The target is the murein DD-endopeptidase MepH of Enterobacteriaceae, with the sequence MAIHRLEQQLGKPYVWGGTRPDQGFDCSGLVFYAYNKILEAKLPRTANEMYHYRRATIVANNDLRRGDLLFFHIHSREIADHMGVYLGDGQFIESPRTGETIRVSRLAEPFWQDHFLGARRILTEETIL

The starting design is a 63-residue minibinder with the sequence LVELYDRLLVILALQMEAMQRIVSESGVSIEDRAAIEKFFEPLFDPIEKMRKEAEREERRRRQ

Predicted structure:
């Protein structure tokens, strides 16, 4: 299960460009690792590519479900350059930045609220192997 | 002027994204990945600062 694979990575280091547990993960590399083993059509590599991925369903803020992808803009207001995975109860798992480790963060925090772009859902009966 | 800085931020973000894809698929070491990130990441801050100043100036001119 994809969420279980994500939770197994808690405490591992952020590595820019990383996609493996023994290496570390960047924000999208964590999702790439956890999701692509169970998806029929694989996710693309970067957060911005995933945000615009045509096989993913746009999710309204009041319809978030466990496993939905959350996208944020950090530097550009138009580019999704950070992401995490919703865990429920206002929480999401993320690989945040160099010098930090994979952690659970709260979506209600002002920083994440101010930078939130939107959510996407890729885990459905039709997309899972 | 705000629009110009927004465009610069988009360009830089897209370049870093392209590098992320290249590096991710490569055999580049963890140390070299960190070095490349450290080269690019700080470039955003001064552009973001200039954008904020330009936005404040545009507001003053409209008042």

The site consists mostly of loops. Target W16 is surrounded by binder M16, M19, Q20, V23, I36 and E37. Along the binder's first helix, V10, A13 and L14 cover target I79, while E17, Q20, R21 and S24 make polar contacts with target T46, D26, S28, E49 and R45. On the second helix, E41, F44 and E48 meet target H75. All structures and binding effects described here are computed predictions, not experimental observations.

The first candidate combines M16→L and E48→L, and predicted affinity is essentially unchanged. Leucine still rests against target W16, whereas L48 gives up a hydrogen bond to target H75, which therefore seems dispensable. The starting design remains the current lead.

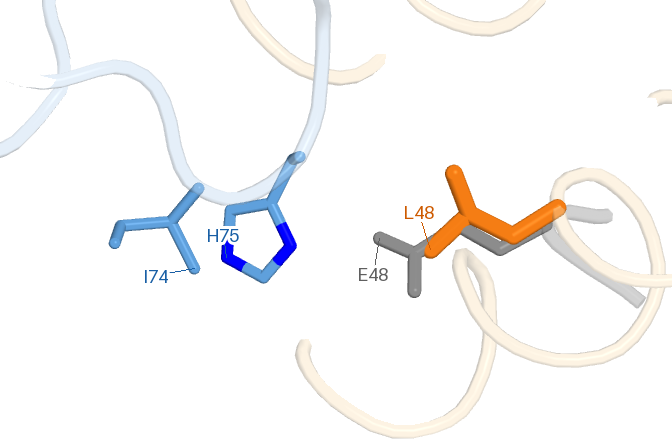
E48→L beside target I74 and H75, with the old side chain in gray, the new in orange and target residues in blue. Each close-up shows one of several predicted models, with close polar atoms joined by dashes; the text follows the consensus of the predictions, so the two can differ.

With E17→K and M19→F, predicted affinity falls sharply, and the binder cannot be placed reliably. E17 had hydrogen-bonded to target T46, and M19 had touched target W16. Lysine might seem suited to nearby target E49, but its length or the rigid ring at 19 may fit poorly.

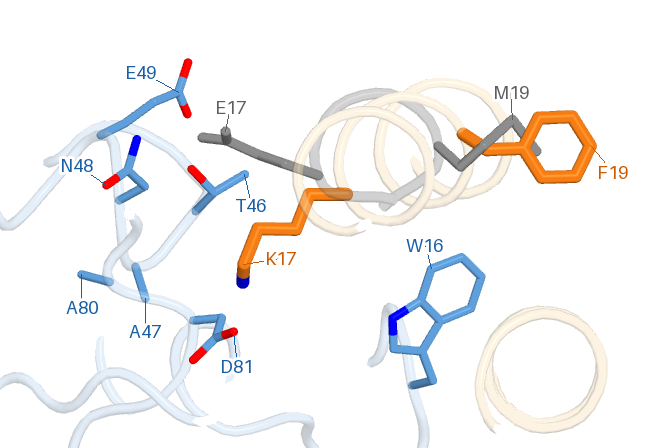
E17→K and M19→F, laid onto the earlier design's pose, near target W16, T46 and E49.

Pairing S24→D with E37→Y ranks level with the current lead. Aspartate replaces serine's hydrogen bond to target R45 with a salt bridge, while tyrosine stays against target W16 but loses the bond to target T98. Gains and losses may cancel, and neither change is kept.

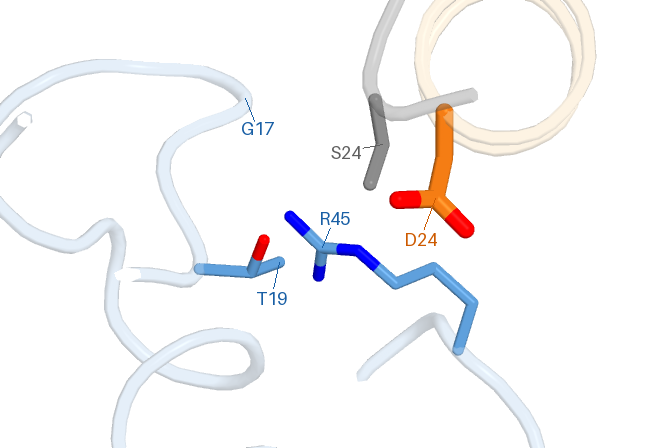
S24→D with target G17, T19 and R45.

E17→Y together with Q20→T is predicted to destabilize the complex severely. No dependable structure emerges. Threonine is probably too short to reproduce glutamine's hydrogen bonds to target D26 and S28, and tyrosine may crowd target T46.

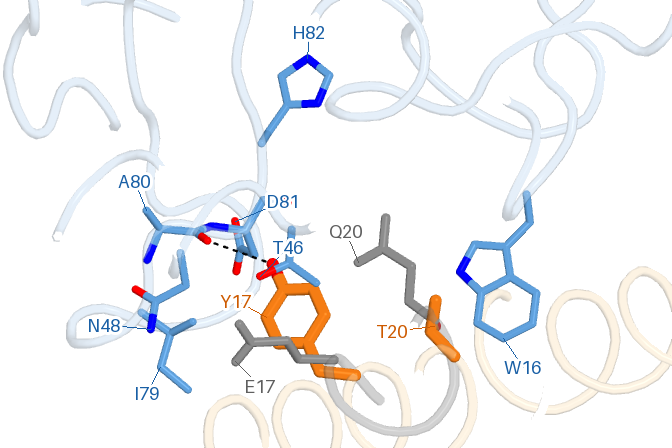
E17→Y and Q20→T near target W16, T46 and N48.

A candidate carrying S24→D and F44→N ranks far worse, and its position on the target is uncertain. Since D24 was tolerated earlier, suspicion falls on position 44, where a small amide replaces the aromatic ring that lay against target H75.

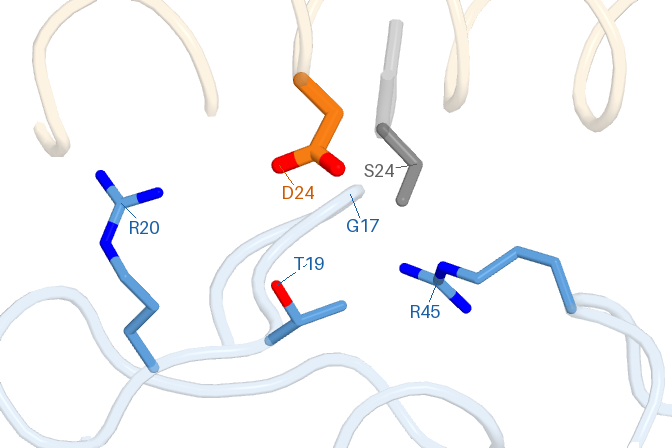
S24→D near target G17, R20 and R45.

V10→P and A13→I are predicted to diminish binding greatly, leaving no trustworthy model of the complex. Both original residues touched target I79. Proline lacks the backbone NH that a helix needs, and isoleucine may overfill the space alanine occupied.

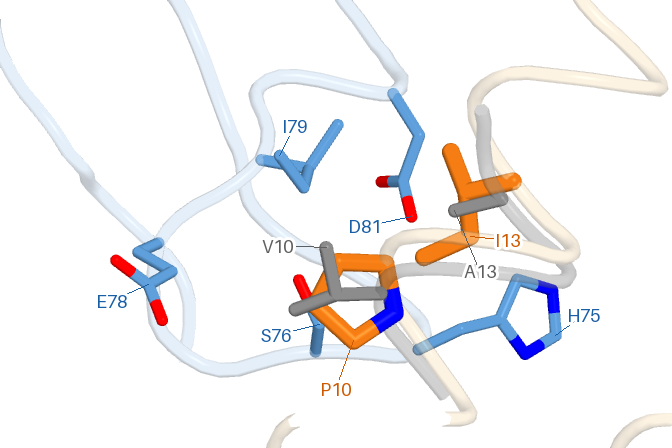
V10→P and A13→I near target S76, E78 and I79.

The combination of A13→H and E17→T underperforms in silico. The binding geometry is unresolved, but histidine could be too bulky beside target I79, and threonine may not reach target T46 as glutamate did.

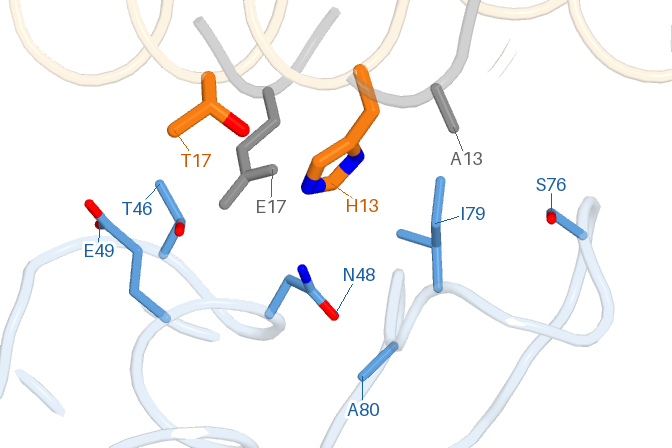
A13→H and E17→T near target T46, N48 and I79.

Predicted affinity falls with V23→D and E41→Y. Aspartate still touches target W16, but sets a charge against a ring better matched by a nonpolar neighbor. Y41 loses the hydrogen bond to target H75 and only grazes target Y14, R97 and T98. Binder Q20 also loses its bond to target S28, so the cost has several possible sources.

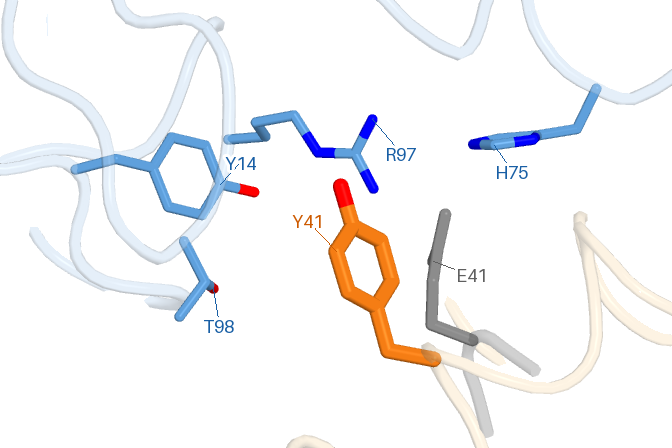
E41→Y with target Y14, H75, R97 and T98.

Introducing R33→F and I36→V yields a candidate that ranks worse. Phenylalanine lies against target G17 but cannot donate arginine's hydrogen bond to that backbone. Valine still meets target W16, though with less surface to offer, and either change could be responsible.

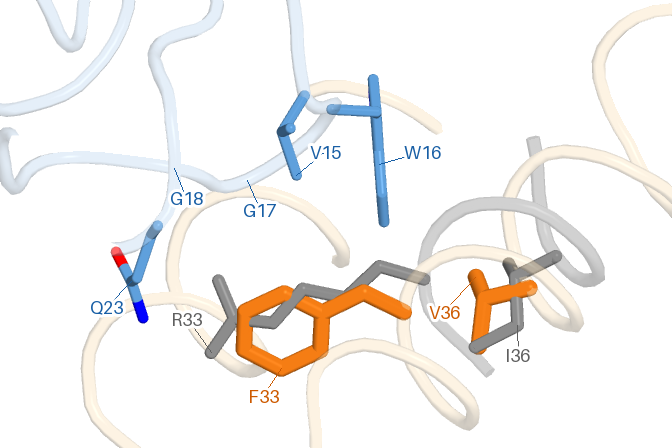
R33→F and I36→V near target V15, W16 and G17.

For M19→K with F44→N, predicted affinity drops steeply and no reliable arrangement is found. Hydrophobic partners of target W16 and H75 both become polar, which plausibly weakens the interface in both places.

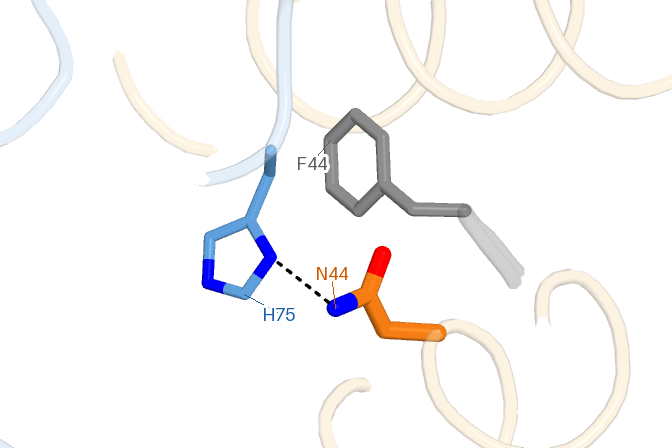
F44→N beside target H75.

M16→V and E17→T are predicted to destabilize the complex. The shorter, β-branched side chains scarcely reach target W16 and T46, respectively. The hydrogen bond to target T46 disappears, as does that between binder Q20 and target S28, suggesting that reach matters along this part of the helix.

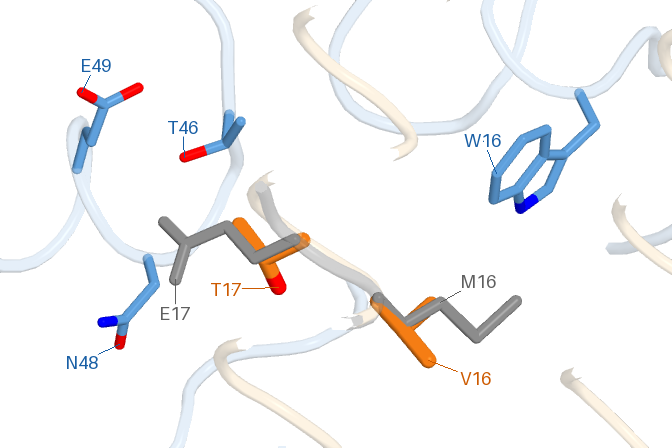
M16→V and E17→T with target W16, T46, N48 and E49.

Exchanging V10→H and L14→S leaves predicted affinity about where it was. Histidine retains contact with target I79 but not E78, and serine only brushes target I79. A new salt bridge between binder E55 and target R77 may compensate. The current lead stands.

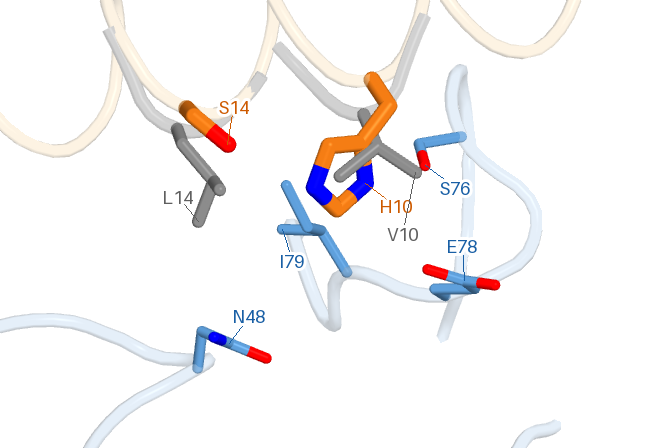
V10→H and L14→S near target E78 and I79.

When L14→S is joined by F44→L, the candidate underperforms in silico and cannot be positioned with confidence. S14 was accepted alongside H10, so the likelier cause is the loss of the ring against target H75, for which leucine appears an inadequate substitute.

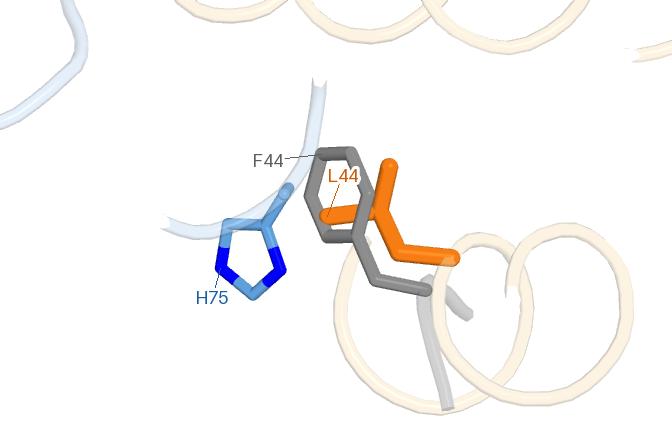
F44→L beside target H75.

E37→I with E41→Q neither boosts nor diminishes predicted binding appreciably, and is not adopted. Isoleucine keeps contact with target W16 without bonding to target T98, while glutamine preserves the hydrogen bond to target H75. Neither position seems to need a negative charge.

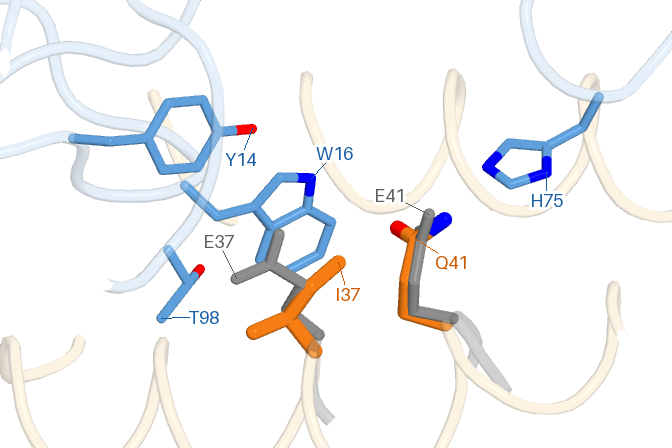
E37→I and E41→Q with target W16, H75 and T98.

The pair L9→I and R51→S ranks about the same as the current lead, which is retained. Position 9 shifts from target S76 to H75. Serine removes arginine's contact with target R77 along with the repulsion between them, effects that may offset each other.

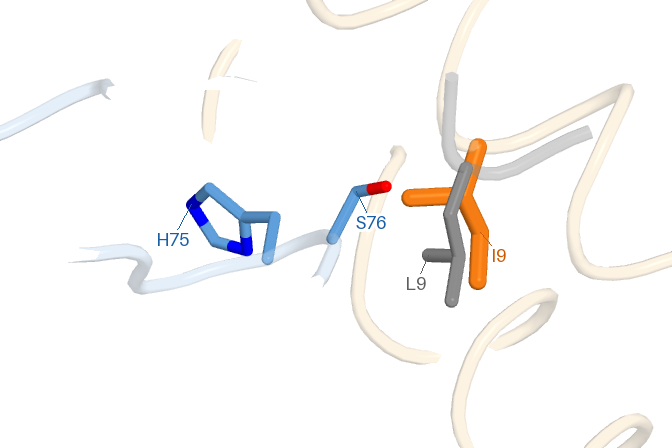
L9→I near target H75 and S76.

L9→R combined with F44→L underperforms badly in silico, with no credible placement. The ring beside target H75 is again missing, and the arginine that replaces leucine near target S76 may add repulsion from target R77.

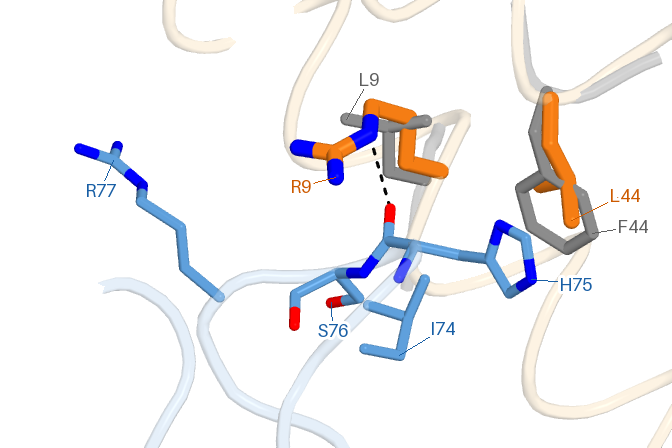
L9→R and F44→L near target H75, S76 and R77.

Changing Q20→R and S24→L is predicted to diminish binding drastically. The complex is too uncertain to read contacts from, but the original residues bonded to target D26, S28 and R45. Arginine may be too large for glutamine's place, despite the acidic target D26, and leucine offers target R45 no polar partner.

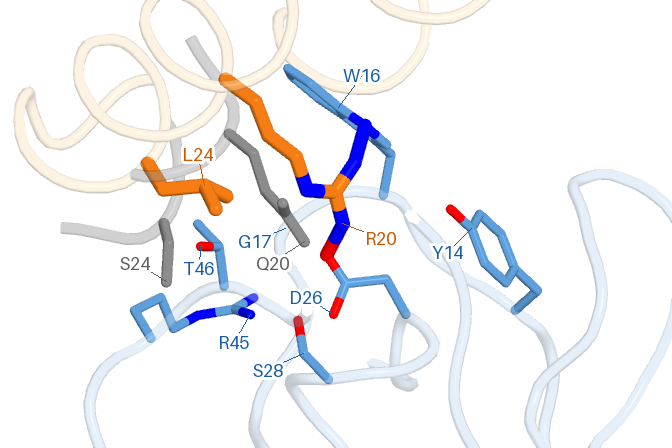
Q20→R and S24→L near target W16, D26, S28 and R45.

With A35→R and E37→Q, predicted affinity rises, and this candidate becomes the current lead. Glutamine keeps both the contact with target W16 and the hydrogen bond to target T98, now without a charge beside the ring. R35 makes no persistent contact with the target. Binder Q20 gains contact with target R45, while binder E41 loses its bond to target H75. These shifts do not clearly explain the improvement, nor can it be assigned to either change.

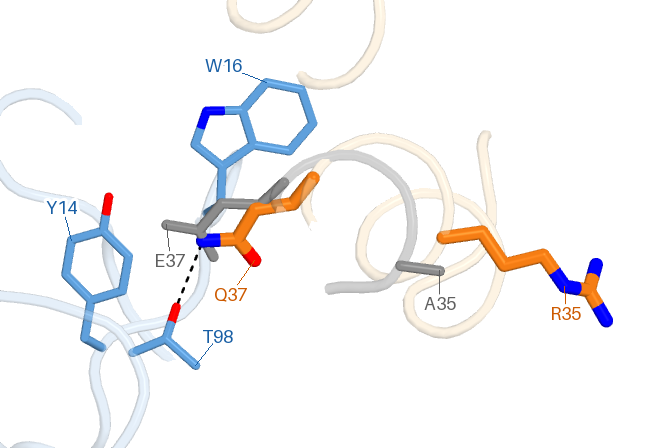
A35→R and E37→Q, shown with target Y14, W16 and T98.

Added to this new lead, M16→F and E17→Q are predicted to stabilize the complex further, and both are carried forward. Phenylalanine sets an aromatic ring against target W16. Glutamine keeps the hydrogen bond to target T46 and adds bonds to the backbone of target N48 and A80, plausibly because its amide can donate as well as accept. The separate contributions of the changes are unknown.

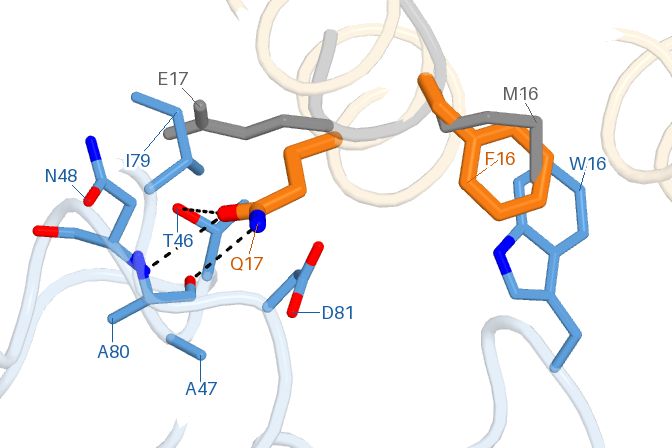
M16→F and E17→Q with target W16, T46, N48 and A80.

This design, carrying M16→F, E17→Q, A35→R and E37→Q, is the best overall. It ranks far better than the start and has a confidently predicted interface. Its sequence is LVELYDRLLVILALQFQAMQRIVSESGVSIEDRARIQKFFEPLFDPIEKMRKEAEREERRRRQ

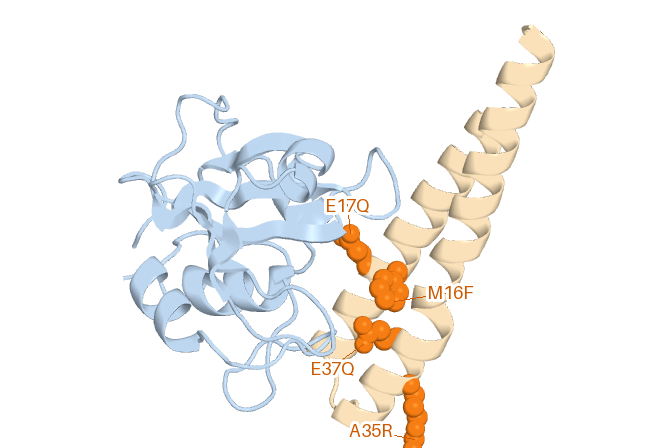
The whole final complex, with the target in pale blue, the binder in pale orange and side chains that differ from the start as orange spheres.

The predictions favor a binder that encloses target W16 with nonpolar side chains, here F16, M19, V23 and I36, and holds an aromatic ring at position 44 against target H75. Beside this enclosure they favor polar groups of the right length: glutamine at 17 for target T46 and the nearby backbone, at 20 for target D26 and S28, and at 37 for target T98, although that last bond can be spared. Serine or aspartate at 24 suits target R45, binder R21 pairs with target E49, and binder R33 bonds to the backbone of target G17. A small residue at 13 appears to suit target I79, while positions 10, 14, 48 and 51 allow some variation.

Because changes came in pairs, the cautions are inferences. The predictions disfavor proline within the first helix, bulk at 13, short branched residues at 16, 17 or 20, lysine or tyrosine at 17, arginine at 20, charges at 19 or 23, and loss of the ring at 44.